# Changes to a minibinder against a GCN5 family acetyltransferase

The binder covers a surface near the N-terminus of a GCN5 family acetyltransferase from Rossellomorea marisflavi. Here two helices and their neighbouring loops present methionine and leucine side chains among polar and charged groups.

Target sequence: MILPPHNGVIVTRDFDQSRLMEIQEVYHSVGWNKHSLDVILEIYRKSNVFSMVYVDGRVRGMGRALSDGVFNAAIYDVVTHVDAQQQGLGARIMDDLLDQLAPVSCVHLIATTGNEGFYLKQGLSPLKTGMARYRNEKLEKEYLIKEK

Starting binder, 94 residues: VREFSTENVRVAILEDEGRIYVNVLLKRDVSYLAFSPSEPSDRPDGTLTVKKDSSDVDEADLREVARIVRDALGRPDLRVVFRDRDGRLLLDDS

Computed backbone of the complex, before any changes:
């Protein structure tokens, strides 16, 4: 299902691998510089729920999720191009992903630092029992609770 | 994905399930997408779709893309056809 156009904005639910360079530009615009074309291709092929936003025919926002379609989904990489921010595109991506995941019992994500309020407005709540392991020491220091 | 970059163009070639996808960025223009699925059989030609106004496209850049594609695929005789978003022919490079 494709959401109706809104001011030259088109939202689709398909990953289009002919758009890898445009997707990479969105990641790079927000400083996510580890996303080579091979990496992007791999992570999108291993995902099964997508929300892809086009503005004037170019990819300007993405969201992806992995879901079993029944019990669980994890949302990743809700990103909008820096030049297209403050246009509500992130909220449209989240609305579309949550609509697609409406039958799924548990939908989870990890917010990047400072963006928790955005997800609260989308109807998500902080987890009480979230557990994670990060291989990168910088990420551990940023995201993990270290009480002992 | 095989990537090629020159002063004027960036090209990425992906082979997937017997199809060949070509992503193209023209560095002097804002965005062009080449999507030309090649069947495994006798369809050697490609089609690039220009996303924006075709009047802004330098034919020398398109010919450079075609050379890169031919070299990467080992197909010196490959016909490469470029079209804009409306299907209008921009260049037929044989």
């Amino acid at each position: 299902m494709i959401l109706p156009p809104h001011n030259g904005v088109i939202v689709t639910r398909d990953f289009d691998q002919s758009r890898l360079m445009e997707i990479q530009e969105v990641y790079h615009s927000v400083g996510w510089n580890k996303h080579s074309l091979d990496v992007i291709l791999e992570i999108y092929r291993k995902s099964n729920v997508f929300s892809m936003v086009y503005v004037d025919g170019r990819v300007r926002g993405m969201g992806r999720a992995l879901s079993d379609g029944v019990f669980n989904a994890a949302i990743y990489d809700v990103v909008t191009h820096v030049d297209a921010q403050q246009q509500g595109l992130g909220a449209r991506i989240m609305d579309d992903l949550l609509d697609q995941l409406a039958p799924v019992s548990c939908v989870h994500l990890i917010a990047t630092t400072g963006n928790e309020g955005f997800y609260l407005k989308q109807g998500l709540s902080p987890l009480k029992t979230g557990m994670a392991r990060y291989r990168n020491e910088k990420l551990e220091k940023e995201y993990l609770i270290k009480e002992k | 994905v095989r990537e090629f970059s020159t002063e004027n163009v960036r090209v990425a070639i992906l082979e997937d399930e017997g199809r060949i996808y070509v992503n193209v960025l023209l560095k002097r223009d804002v965005s062009y997408l080449a999507f030309s699925p090649s069947e495994p059989s006798d369809r050697p030609d490609g089609t690039l779709t220009v996303k924006k106004d075709s009047s802004d496209v330098d034919e020398a850049d398109l010919r450079e893309v075609a050379r890169i594609v031919r070299d990467a695929l080992g197909r010196p005789d490959l016909r490469v056809v470029f079209r804009d978003r409306d299907g209008r022919l921009l260049l037929d490079d044989s």

The binder lays its strands across target residues Q17 to Q24 and reaches L37, D38, L41 and R45 on the adjacent helix. All structures are predictions, and the binding outcomes are computed from their interfaces rather than measured. Each trial makes one change to the reference, meaning the best design so far.

## 1. R10Y

R10Y, in strand 2, reduces predicted binding. The arginine rests against target M21 and hydrogen bonds to target Q24, a pairing that a rigid ring may be unable to reproduce. The variant has no reliable placement on the target.

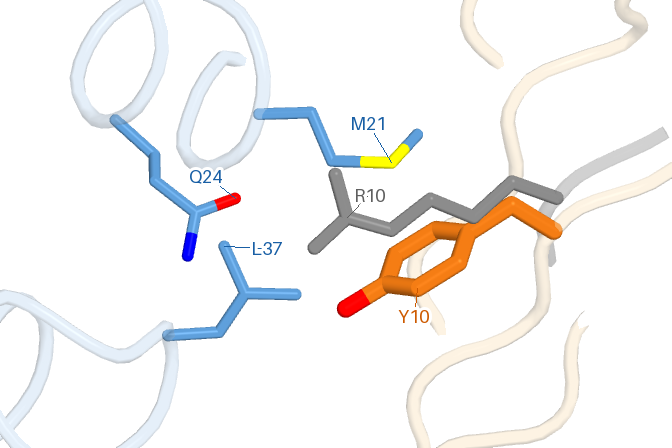
R10Y, with the old side chain in gray, the new one in orange, and target M21, Q24 and L37 in blue. The close-ups each come from a single predicted structure, whose polar contacts are dashed; some don't hold up in repeat predictions, and the text doesn't count them.

## 2. L33E

With L33E in strand 4, the modelled interaction gets weaker. Leucine lies against target R19 and E22, whereas the glutamate variant cannot be placed with confidence. Repulsion from E22 may outweigh any attraction to R19.

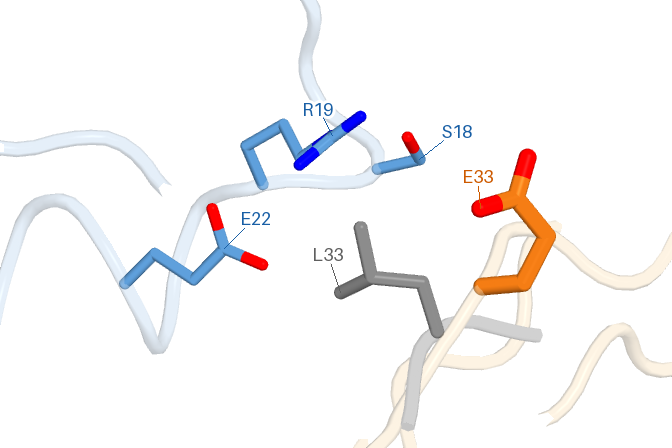
L33E beside target S18, R19 and E22.

## 3. E3L

The E3L variant is expected to be a weaker binder. The strand 1 glutamate touches target L37, so leucine looks like a natural partner, yet the binding arrangement becomes uncertain. The original contact does not explain this loss.

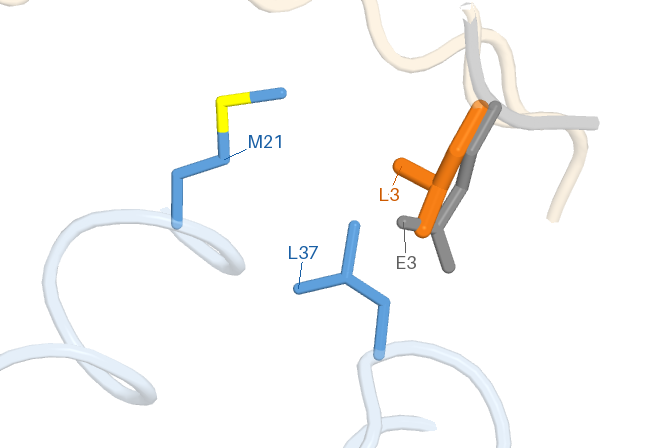
E3L laid onto the earlier design's pose, with target M21 and L37.

## 4. V24A

V24A, in strand 3, greatly improves predicted binding. Both valine and alanine only graze target M21, and the differences appear elsewhere. Binder V1 now meets target L20, binder A12 meets target M21, and binder N23 meets target R19. Binder K51 also no longer sits near the like-charged target R19. The smaller side chain may let the sheet settle more snugly on the target. This variant becomes the reference.

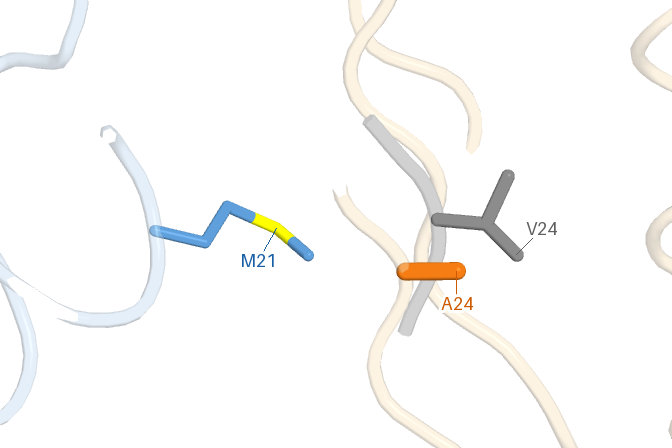
V24A with target M21.

## 5. S36P

Predicted binding is reduced by S36P. The loop serine has no consistent target partner in this reference, and proline only brushes target S18. Proline may restrict the loop unfavorably, and it also removes hydrogen bond donors.

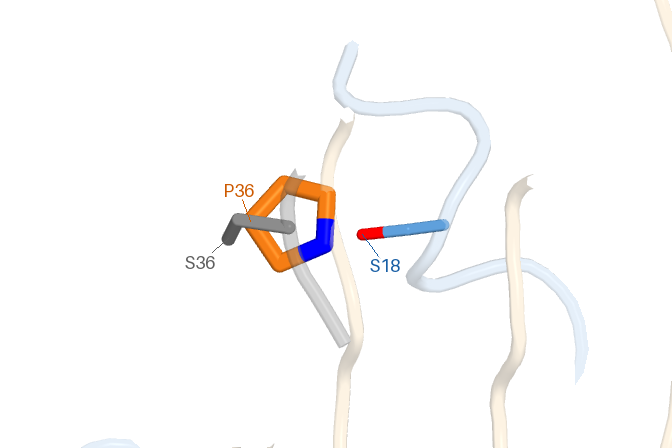
S36P with target S18.

## 6. E3L

E3L, now made alongside V24A, leaves the modelled interaction much weaker. Once again, glutamate's contact with target L37 gives way to an uncertain complex. A hydrophobic neighbour on the target does not appear sufficient reason to put leucine here.

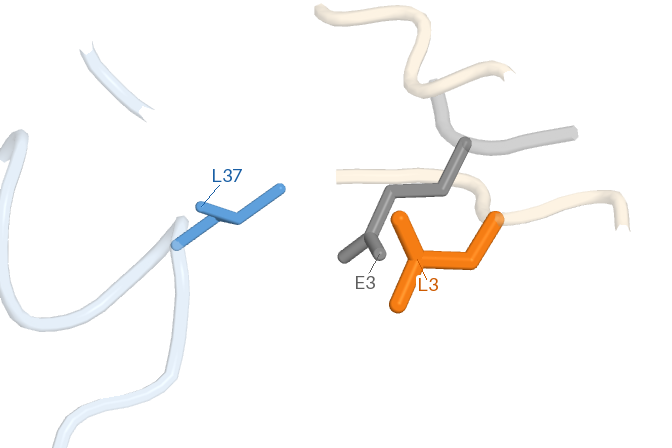
E3L beside target L37.

## 7. V22T

The V22T variant is expected to be a much weaker binder. This strand 3 valine has only marginal contact with target S18, yet threonine leaves no dependable pose. The side chains are similar in shape, so the added hydroxyl may disturb the binder's own hydrophobic packing.

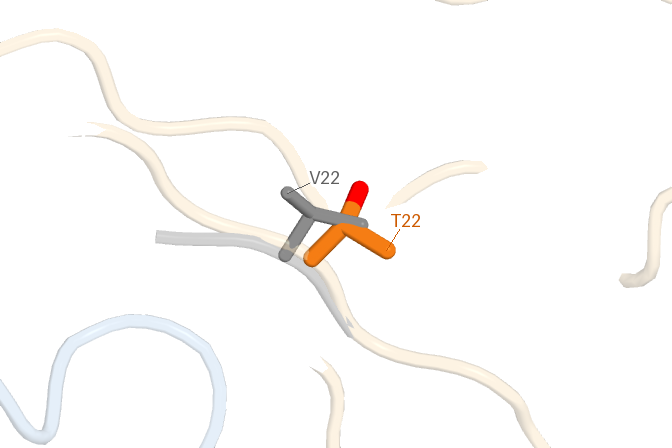
V22T laid onto the earlier design's pose, with no target residue close enough to draw.

## 8. V30S

With V30S in strand 4, the modelled interaction gets stronger. Serine, like valine, scarcely reaches target R58, but binder N23 gains a hydrogen bond to the backbone of target S18. The benefit is probably indirect, through a small adjustment in how the sheet sits. The reference now carries V24A and V30S.

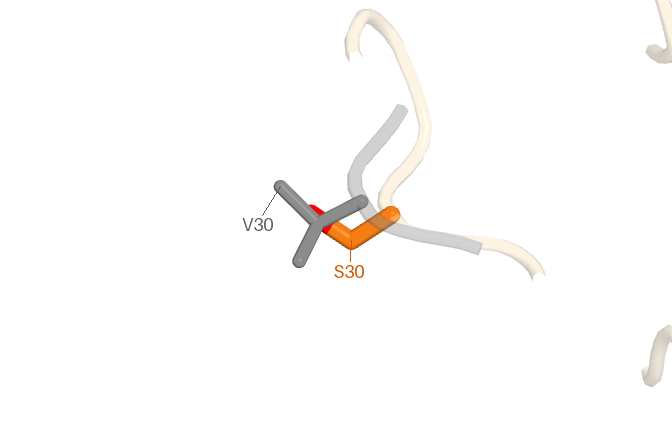
V30S, with no target residue near enough to show.

## 9. N23M

N23M, in strand 3, reduces predicted binding. The asparagine hydrogen bonds to the target backbone at S18, L20, M21 and E22, and to the E22 side chain. Methionine still fits against target S18, L20 and M21 but makes none of these bonds, suggesting that nonpolar contact cannot replace an amide where the target helix begins. Binder V1, A12 and A34 also lose their respective contacts with target L20, M21 and R19.

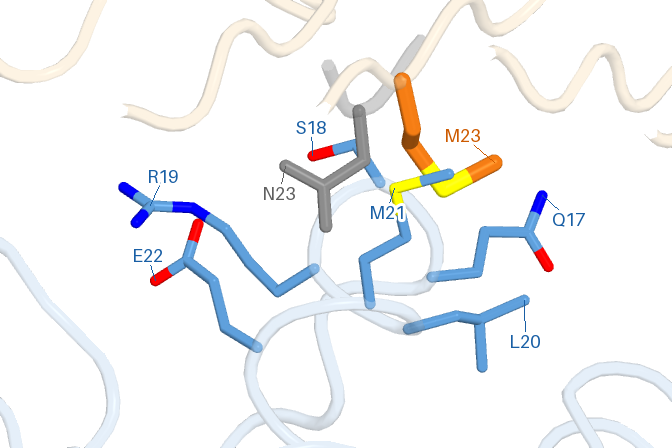
N23M with the target stretch from Q17 to E22.

## 10. R10Y

Predicted binding is sharply reduced when R10Y is made in the current reference. Arginine still spans target M21 and Q24, and tyrosine again yields no trustworthy complex. The changes carried forward do not seem to make this arginine dispensable.

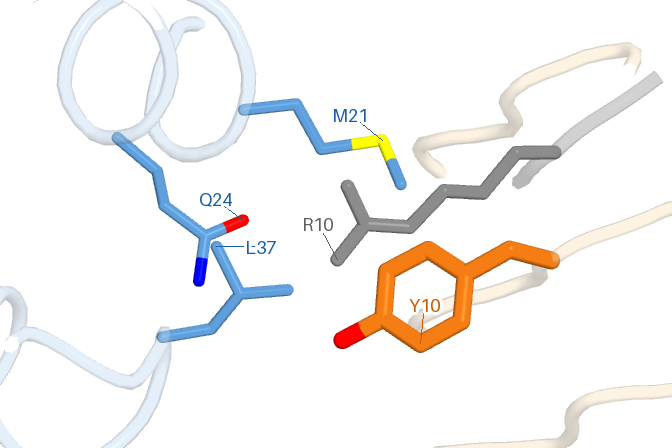
R10Y near target M21, Q24 and L37.

## 11. E3Q

E3Q leaves predicted binding essentially unchanged. Glutamine keeps the contact with target L37 while dropping the negative charge. Taken with the leucine trials, this suggests that length and polarity matter more here than charge. The reference retains E3.

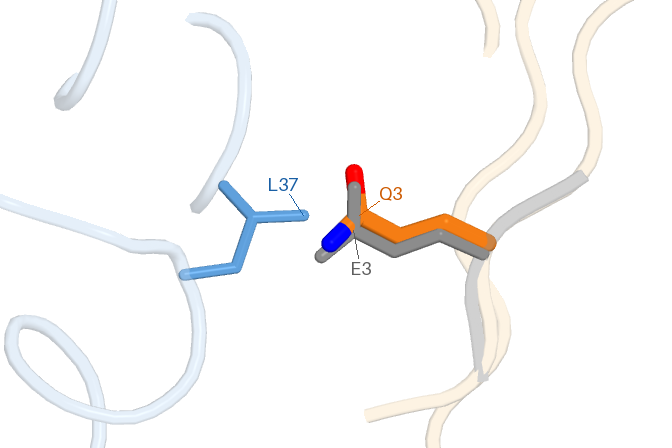
E3Q beside target L37.

## 12. P40L

The P40L variant is expected to be a weaker binder. Neither residue at this loop position steadily touches the target. However, binder V1 and A12 lose contact with target L20 and M21 respectively, and binder Y21 loses its hydrogen bond to target Q17. Proline may hold a loop shape that supports the interface from a distance.

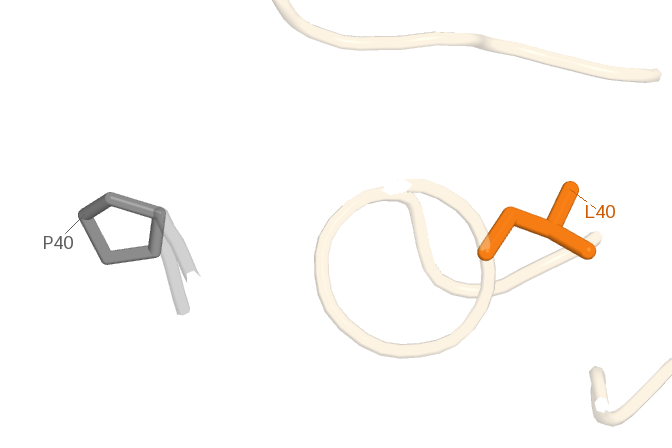
P40L with the old binder laid onto the new pose and no target residue close enough to draw.

## 13. A34L

A34L, in strand 4, makes the modelled interaction weaker. Alanine sits against target R19, and leucine extends to target L3 and S18 as well. Meanwhile, hydrogen bonds disappear between binder Y21 and target Q17, and between binder N23 and the backbone of target S18 and L20. The extra bulk may push these polar partners apart.

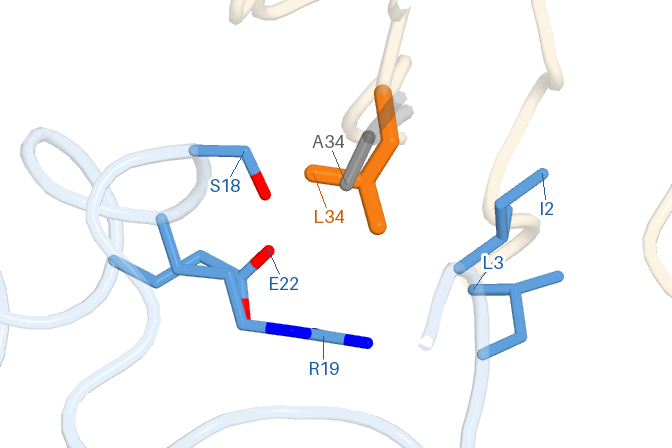
A34L among target I2, L3, S18, R19 and E22.

## 14. R10I

With R10I, the design is expected to be a far weaker binder. Isoleucine could in principle suit target M21, but it lacks arginine's reach and cannot hydrogen bond to target Q24. As with tyrosine, no convincing bound arrangement emerges, pointing to a need for a long, flexible side chain with a polar tip.

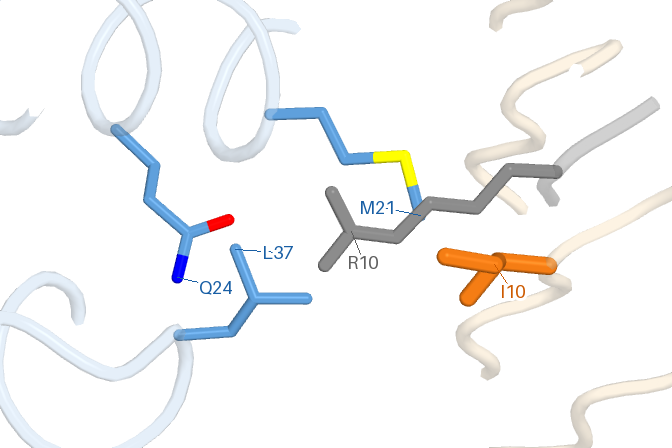
R10I near target M21, Q24 and L37.

## 15. R85I

Predicted binding stays about the same with R85I. Both side chains lean on target D56 from a binder loop, so the positive charge seems to add little despite its acidic neighbour. The reference keeps R85.

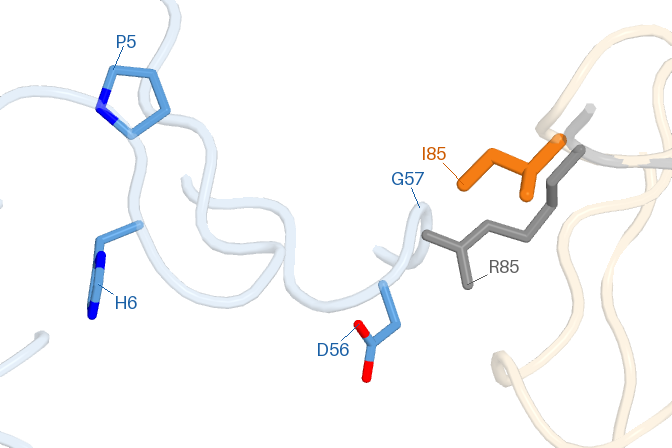
R85I with target P5, H6, D56 and G57.

## 16. N23Q

The modelled interaction gets weaker with N23Q. Glutamine preserves hydrogen bonds to the backbone of target L20 and M21 and to the E22 side chain, but loses those to the backbone of S18 and E22. Binder V1, A12 and A34 shed the same contacts as with methionine. Both replacements are longer than asparagine, which suggests that fit matters along with the amide.

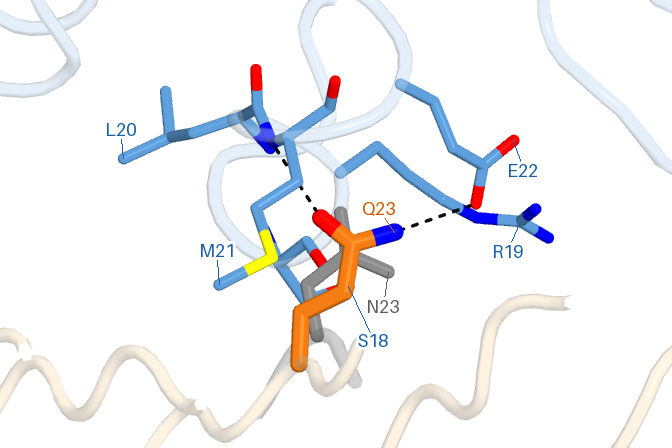
N23Q with the target stretch from S18 to E22.

## 17. L25Q

L25Q, in strand 3, reduces predicted binding. Either residue only skims target M21, so the contacts offer no clear explanation. The reference keeps its leucine.

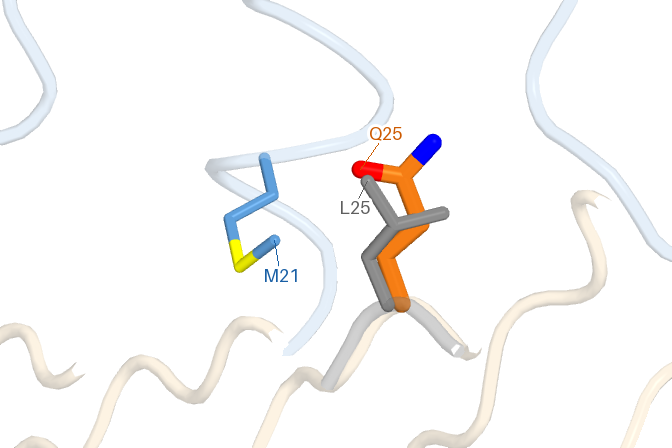
L25Q with target M21.

## The resulting design

The best design overall carries V24A and V30S and is expected to be a much stronger binder than the starting design. Its interface is predicted with confidence.

Final sequence: VREFSTENVRVAILEDEGRIYVNALLKRDSSYLAFSPSEPSDRPDGTLTVKKDSSDVDEADLREVARIVRDALGRPDLRVVFRDRDGRLLLDDS

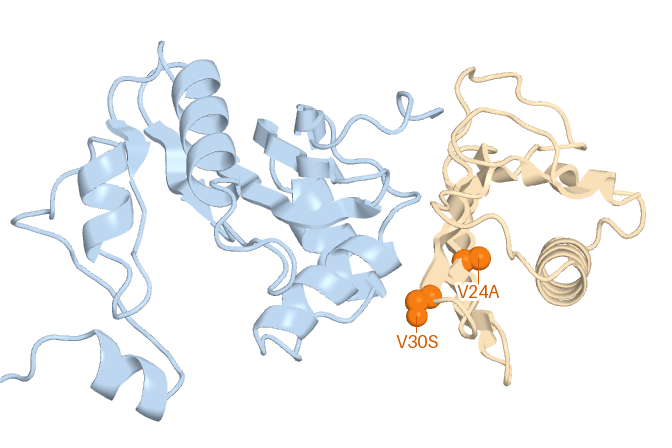
The final complex, with the target in pale blue, the binder in pale orange, and the V24A and V30S side chains as orange spheres.

## What this target wants from a binder

The predictions favor a sheet seated closely over target Q17 to E25. At its centre, binder N23 supplies a short amide that bonds to the target backbone, while binder R10 combines a long stem against target M21 with a polar tip for target Q24. At binder position 3, glutamate or glutamine suits the spot beside target L37.

Around these, binder V1, A12 and L14 cover target L20, M21, L37 and L41. Binder Y21 and Y32 hydrogen bond to target Q17 and E25 respectively, and binder D16 and D53 form salt bridges with target R45 and R58, although no trial tests these positions. Binder S36 hydrogen bonds to target D16 in the final model.

The predictions also favor small side chains at binder positions 24, 30 and 34, even where direct contact is minimal. They disfavor longer residues at 23, tyrosine or isoleucine at 10, leucine at 3 and glutamate at 33. The same holds for the polar replacements tried at 22 and 25, and for adding proline at 36 or replacing it with leucine at 40, so residues that hardly meet the target deserve care too.